# Recognition of CutA by a nanobody

The site on CutA, a bacterial divalent-cation tolerance protein, posed a problem of mixed chemistry. Aromatic rings, exposed backbone and charges of both signs lay close together, and a binder had to cover the nonpolar surfaces without stranding the polar groups among them. All structures and binding effects described here were computed, not measured in a laboratory.

Target sequence: MTDKVVVFVTCGSASEAGRIARALVEERLAACVSISSSIRSVYRWGGKLCDDREVLLVIKTSRDLFDRVRRAVERMHSYQVPEVICLPVIDGAPNYLNWLAGELGGAAGPVTAPRKPRAGSTRRKK

Starting nanobody: EVQLVESGGGLVQAGGSLRLFCAASGFTVSDYTMAWLRQAPGKRREWVALINKYGYRDYADSVKDRFTISRDNAKNTVSLQMNSLKPEDTAIYFCARIEHKHHYLWGQGTQVTVSS

A model of the two together, with the target as the first chain:
């Protein structure tokens, strides 16, 4: 059993997505935020079928931090009603989940130089 | 009735400044994300600056550090201070209220022309 969650957020631009992702990681509200390339979102609005370009954030954090993550996203987001949804992690590689837990912290302070993820992680550099 | 009316456009020399204003009626500007977008001849409309309902501001890279979006809640207006103007800033500038995702309620636009 893990208390880790994944939060999905869609953004209107790569610039917005990058800004939100960096803020969440710097404040230790997320251990990692993956940023997609351009995605298509198909939906209805005003009785019309819409097909937009967006960017997806995949935010890795803990359940107890979700409300703080949601509020931070909402405060920085351009959309009137941002998509912010939380999905439970049913299971994960133990070393990865341990690294994830170690990167989350309550009190925000100046961020020290980041450490590499533990061996065996497939996380990409940046 | 919900309306957005832009003003302050005109002709200006490169390096100069202009201030655009957007007067809103029928709703309170501080309840929404308000934005400025622009459309140059032959180009798609692009966003320029926004201020969300919490006061957070963001800018397109091409105008960052030269343009400033502001909101005056008492007058129910949004403004765009444009400094160090360049010929590529020539466009029709639109004030917009963001509805949902990329759906906008638009004003009529105001022309800004920057001569070399």

Residues are numbered sequentially along each chain, not by an antibody convention. Each variant was made from the incumbent, the best design up to that point, and compared with it.

## Y56D

Y56D in the binder gave a likely poorer binder than the incumbent. In CDR2, Tyr56 had hydrogen-bonded to the target's Arg19 and lain against both Arg19 and Met76. The variant could not be placed reliably. Aspartate complements arginine in charge, but that apparently could not replace the reach and surface of a ring.

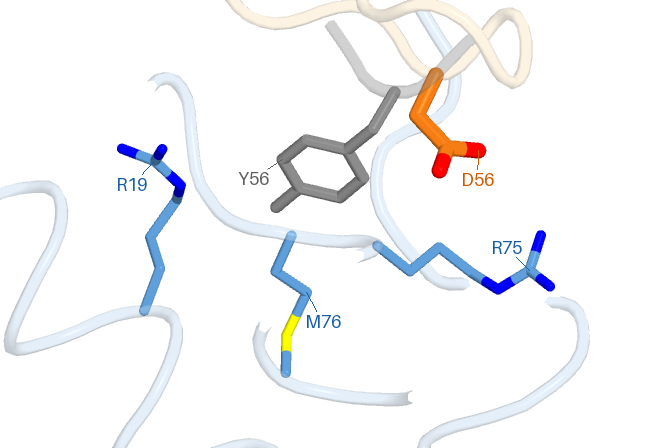
Y56D beside target Arg19, Arg75 and Met76, with the old side chain gray, the new one orange and the target's residues blue. In every panel, a dashed line is a polar contact in that particular model; the text follows the consensus of the predictions, so the two can differ.

## Y32D and K101M

With Y32D and K101M, binding was expected to decrease. In CDR1, Tyr32 had rested on the target's Gln80, which aspartate hardly reached. In CDR3, methionine preserved Lys101's contacts with target Tyr43 and Tyr79 but could not form its salt bridge to Glu54. Either loss might have been responsible.

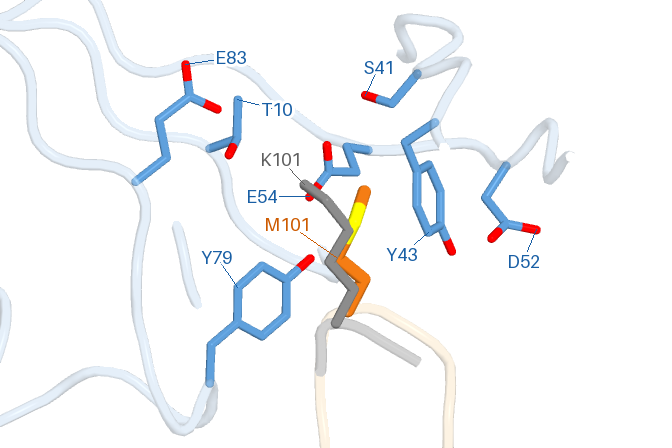
K101M among target Tyr43, Glu54, Tyr79 and Glu83.

## D58N and K101E

Carrying D58N and K101E, the binder was predicted to attach far less firmly. Asp58 had formed a salt bridge with the target's Arg19, and Lys101 with its Glu54. No dependable pose emerged. Neutralizing one charge and reversing the other plausibly spoiled both pairings, although the effects could not be separated.

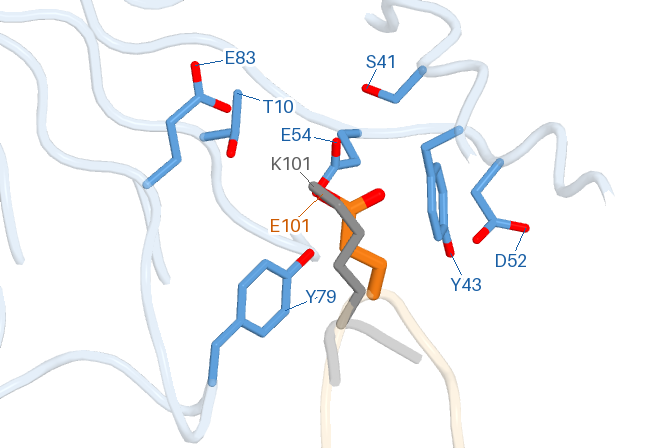
K101E with target Tyr43, Glu54, Tyr79 and Glu83.

## D31E

With D31E, the modelled binder held the target about as firmly as before, and the incumbent stayed. Both residues hydrogen-bonded to the target's Gln80 through their own backbone, which probably explained why a longer side chain mattered little.

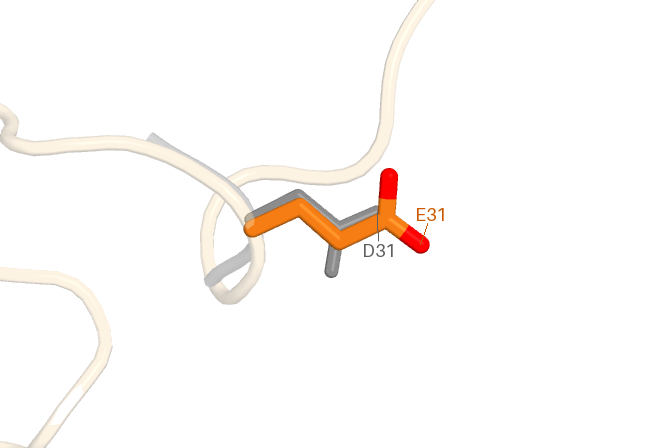
D31E, with no target residue close enough to be drawn.

## Y54F and Y56G

Y54F with Y56G yielded a likely weaker binder. Phe54 lay against target Glu74 and Arg75 just as tyrosine had. Gly56, however, gave up the contacts with Arg19 and Met76 and only grazed Arg75. The missing ring at position 56 was the more probable cause.

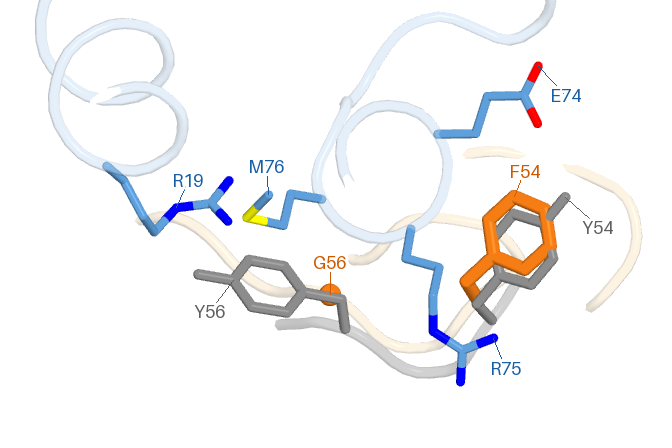
Y54F and Y56G beside target Arg19, Glu74, Arg75 and Met76.

## Y54V and Y56R

Once Y54V and Y56R were introduced, binding was expected to fall. The two tyrosines had covered target Arg19, Glu74, Arg75 and Met76, and without them the pose was uncertain. Valine offered less surface, and arginine might have been repelled by the target's own arginines.

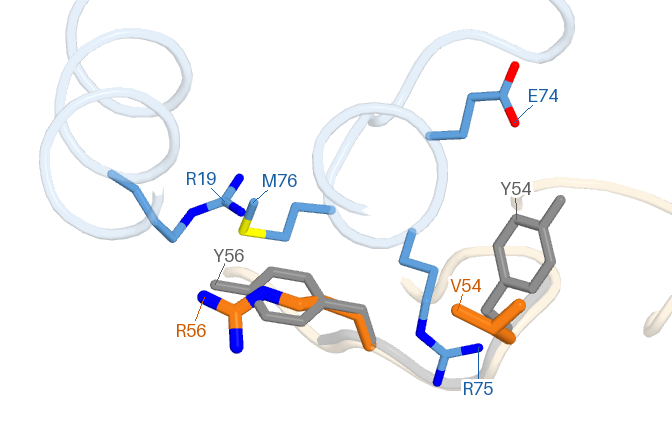
Y54V and Y56R, laid onto the earlier design's pose, near target Arg19, Glu74, Arg75 and Met76.

## L50F

Carrying L50F, the binder was predicted to attach more firmly, and it became the incumbent. Leu50 in CDR2 had scarcely met the target's Ser78, whereas phenylalanine settled against both His77 and Ser78. The larger ring seemed to fill underused space, outweighing a lost hydrogen bond from binder His102 to the target's Gly12 backbone.

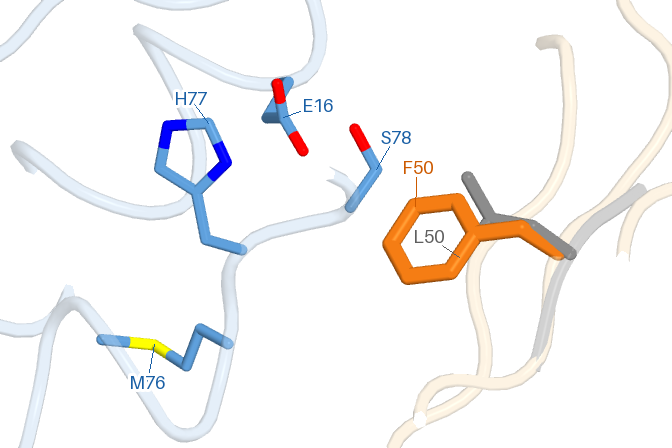
L50F next to target Met76, His77 and Ser78.

## H100R and K101F

With H100R and K101F, the modelled binder held the target less firmly. His100 had contacted target Tyr43 and Trp45; arginine kept Trp45 but exchanged Tyr43 for Tyr79. Phe101 retained only Tyr43, losing lysine's contact with Tyr79 and its salt bridge to Glu54. That loss was a plausible cause, though Arg100 might have contributed.

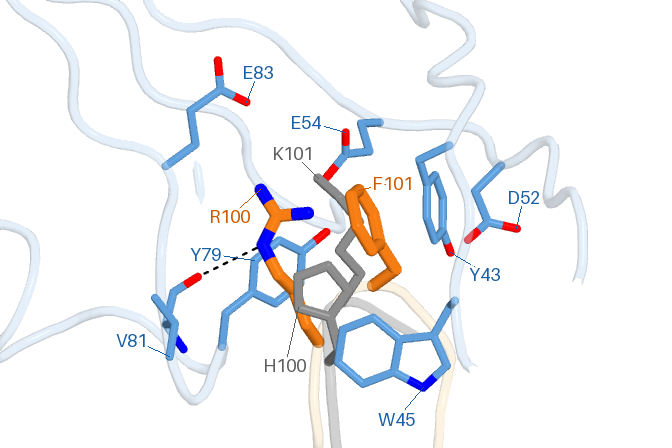
H100R and K101F among target Tyr43, Trp45, Glu54 and Tyr79.

## Y54H and H102K

Y54H with H102K produced a likely better binder, and both mutations were carried forward. His54 kept tyrosine's contact with target Arg75 but not with Glu74. In CDR3, Lys102 remained against target Gly12, traded Asp52 for Tyr79 and hydrogen-bonded to the Arg53 backbone. Lysine's long, flexible donor might have suited this exposed backbone, but neither mutation was tested alone.

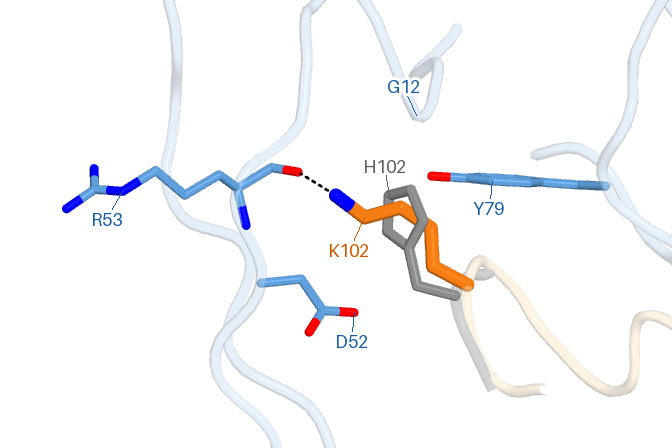
H102K with target Gly12, Asp52, Arg53 and Tyr79.

## I98G and H100F

With I98G and H100F, binding was expected to increase, and this variant became the incumbent. Gly98 surrendered isoleucine's contact with target Ser78 and merely brushed Gln80. Phe100 kept Tyr43 and Trp45 and added Val81, a nonpolar setting suited to its ring. Binder Lys101 also gained a salt bridge to Glu83, and Lys102 a hydrogen bond to the Gly12 backbone. Glycine might have let CDR3 resettle, but the credit belonged to the pair.

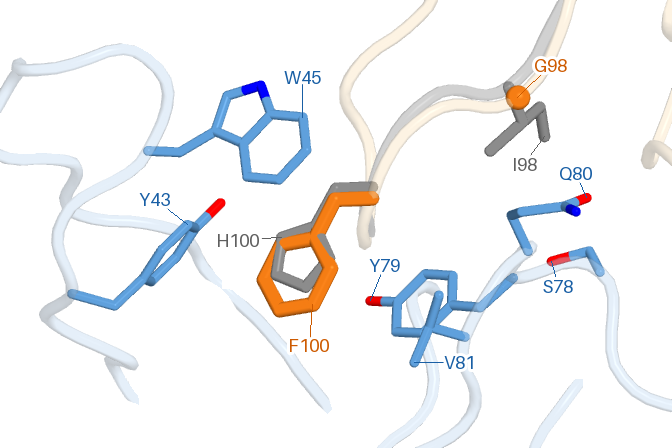
I98G and H100F near target Tyr43, Trp45, Ser78, Gln80 and Val81.

## F50L and E99F

Carrying F50L and E99F, the binder was predicted to attach less firmly. Leu50 kept target Ser78 but lost His77, while binder Tyr56 and Asp58 lost packing against Arg75 and Arg19, respectively. Phe99 lay against target Trp45, which glutamate had only skimmed. Given the earlier L50F result, reversing it probably accounted for some of the decline.

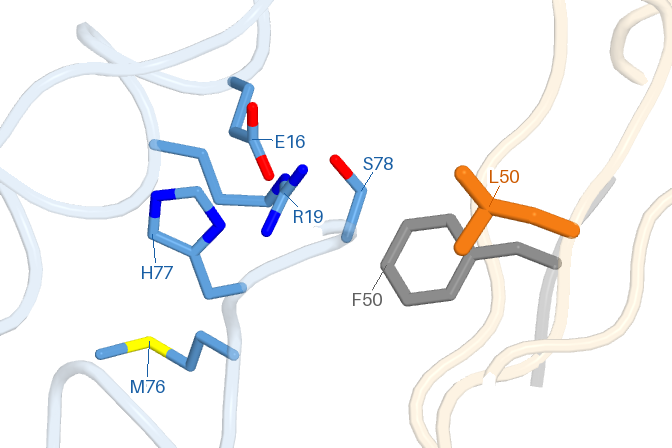
F50L beside target Arg19, Met76, His77 and Ser78.

## N52Q and K101M

With N52Q and K101M, the modelled binder held the target far less firmly. Asn52 in CDR2 had hydrogen-bonded to the target backbone at Arg75 and His77; the longer glutamine bonded at Glu74 and His77 instead. Met101 kept the target's tyrosines but forfeited the salt bridges to Glu54 and Glu83. Binder Thr33 and Lys102 also lost hydrogen bonds to the Ser78 and Gly12 backbones. Both mutations might have contributed to this broad disturbance.

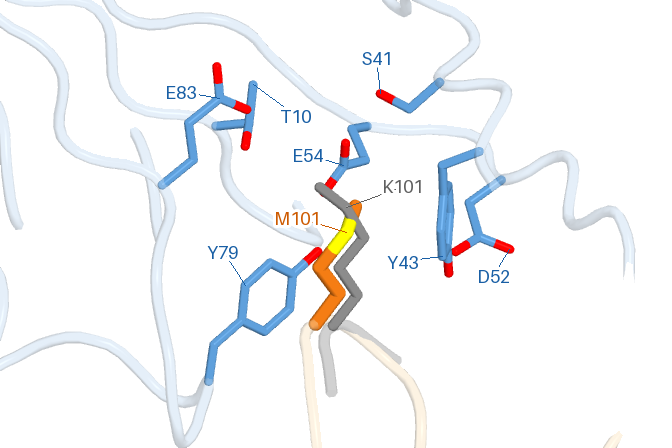
K101M amid target Tyr43, Glu54, Tyr79 and Glu83.

## E99G

E99G gave a likely poorer binder. Glu99 had made only glancing contact with target Trp45, Gln80 and Val81. Glycine gained a backbone-to-backbone hydrogen bond with Gln80, but neighboring Phe100 lost its contact with Val81. A second glycine beside Gly98 might have left the loop too flexible.

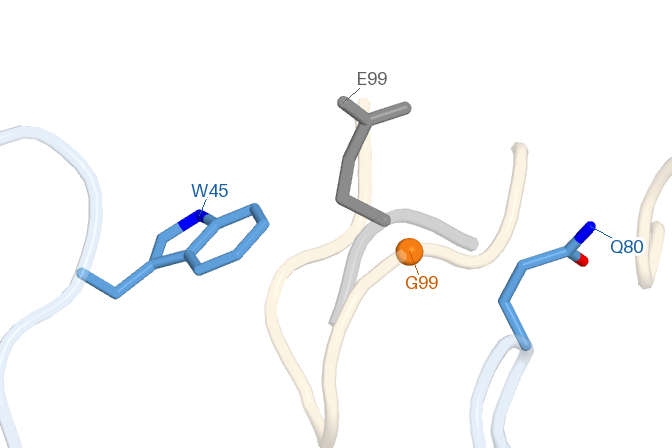
E99G near target Trp45 and Gln80.

## Y56F

With Y56F, binding was expected to stay about level, and the incumbent was retained. Phenylalanine lost the hydrogen bond to target Arg19 and the contact with Arg75, yet still covered Arg19 and Met76. The ring therefore appeared to matter more than the hydroxyl.

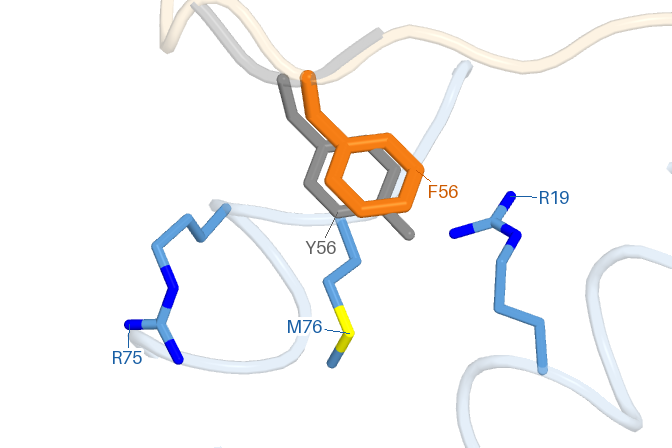
Y56F with target Arg19, Arg75 and Met76.

## E99Q

Carrying E99Q, the binder was predicted to attach with about equal firmness, so the mutation was not kept. Glutamine rested against target Trp45, where glutamate had made little contact. The negative charge seemed dispensable when a side chain of similar size remained.

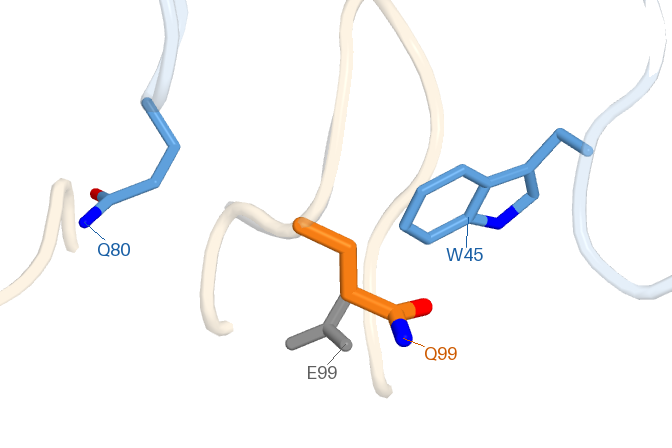
E99Q beside target Trp45 and Gln80.

## The resulting design

The best design was the variant that added I98G and H100F to L50F, Y54H and H102K. It had a confidently modelled interface and was predicted to bind far better than the starting nanobody.

Final sequence: EVQLVESGGGLVQAGGSLRLFCAASGFTVSDYTMAWLRQAPGKRREWVAFINKHGYRDYADSVKDRFTISRDNAKNTVSLQMNSLKPEDTAIYFCARGEFKKHYLWGQGTQVTVSS

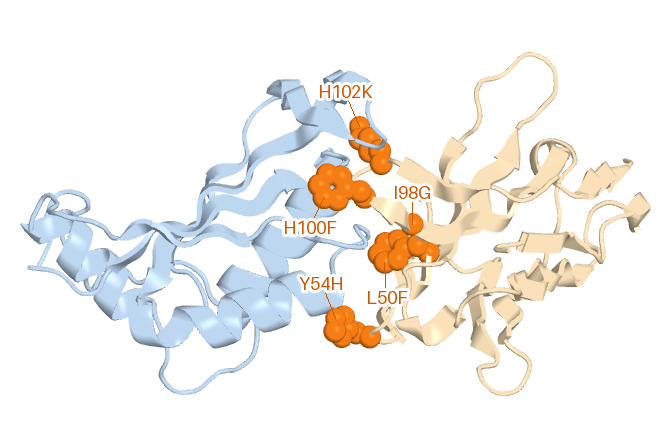
The final complex, with the target pale blue, the binder pale orange and the side chains that differ from the start as orange spheres.

## What the target wanted

The predictions favored aromatic rings at binder position 50, against target His77 and Ser78, and at 56, against Arg19 and Met76. They also favored Phe100, introduced with Gly98, against Tyr43, Trp45 and Val81.

Around these rings, the preferred design placed Lys101 by target Glu54 and Glu83, and Asp58 by Arg19. Thr33, Asn52 and Lys102 hydrogen-bonded to target backbone, His54 met Arg75, and Tyr32 and His103 rested on Gln80 and the Tyr43–Trp45 patch, respectively. Positions 31 and 99 tolerated conservative changes.

The predictions argued against removing the ring at 56 or placing glycine at 99 beside Gly98. Every variant that replaced Lys101 also fared worse, as did those altering Tyr32, Asn52 or Asp58, although each carried a second mutation.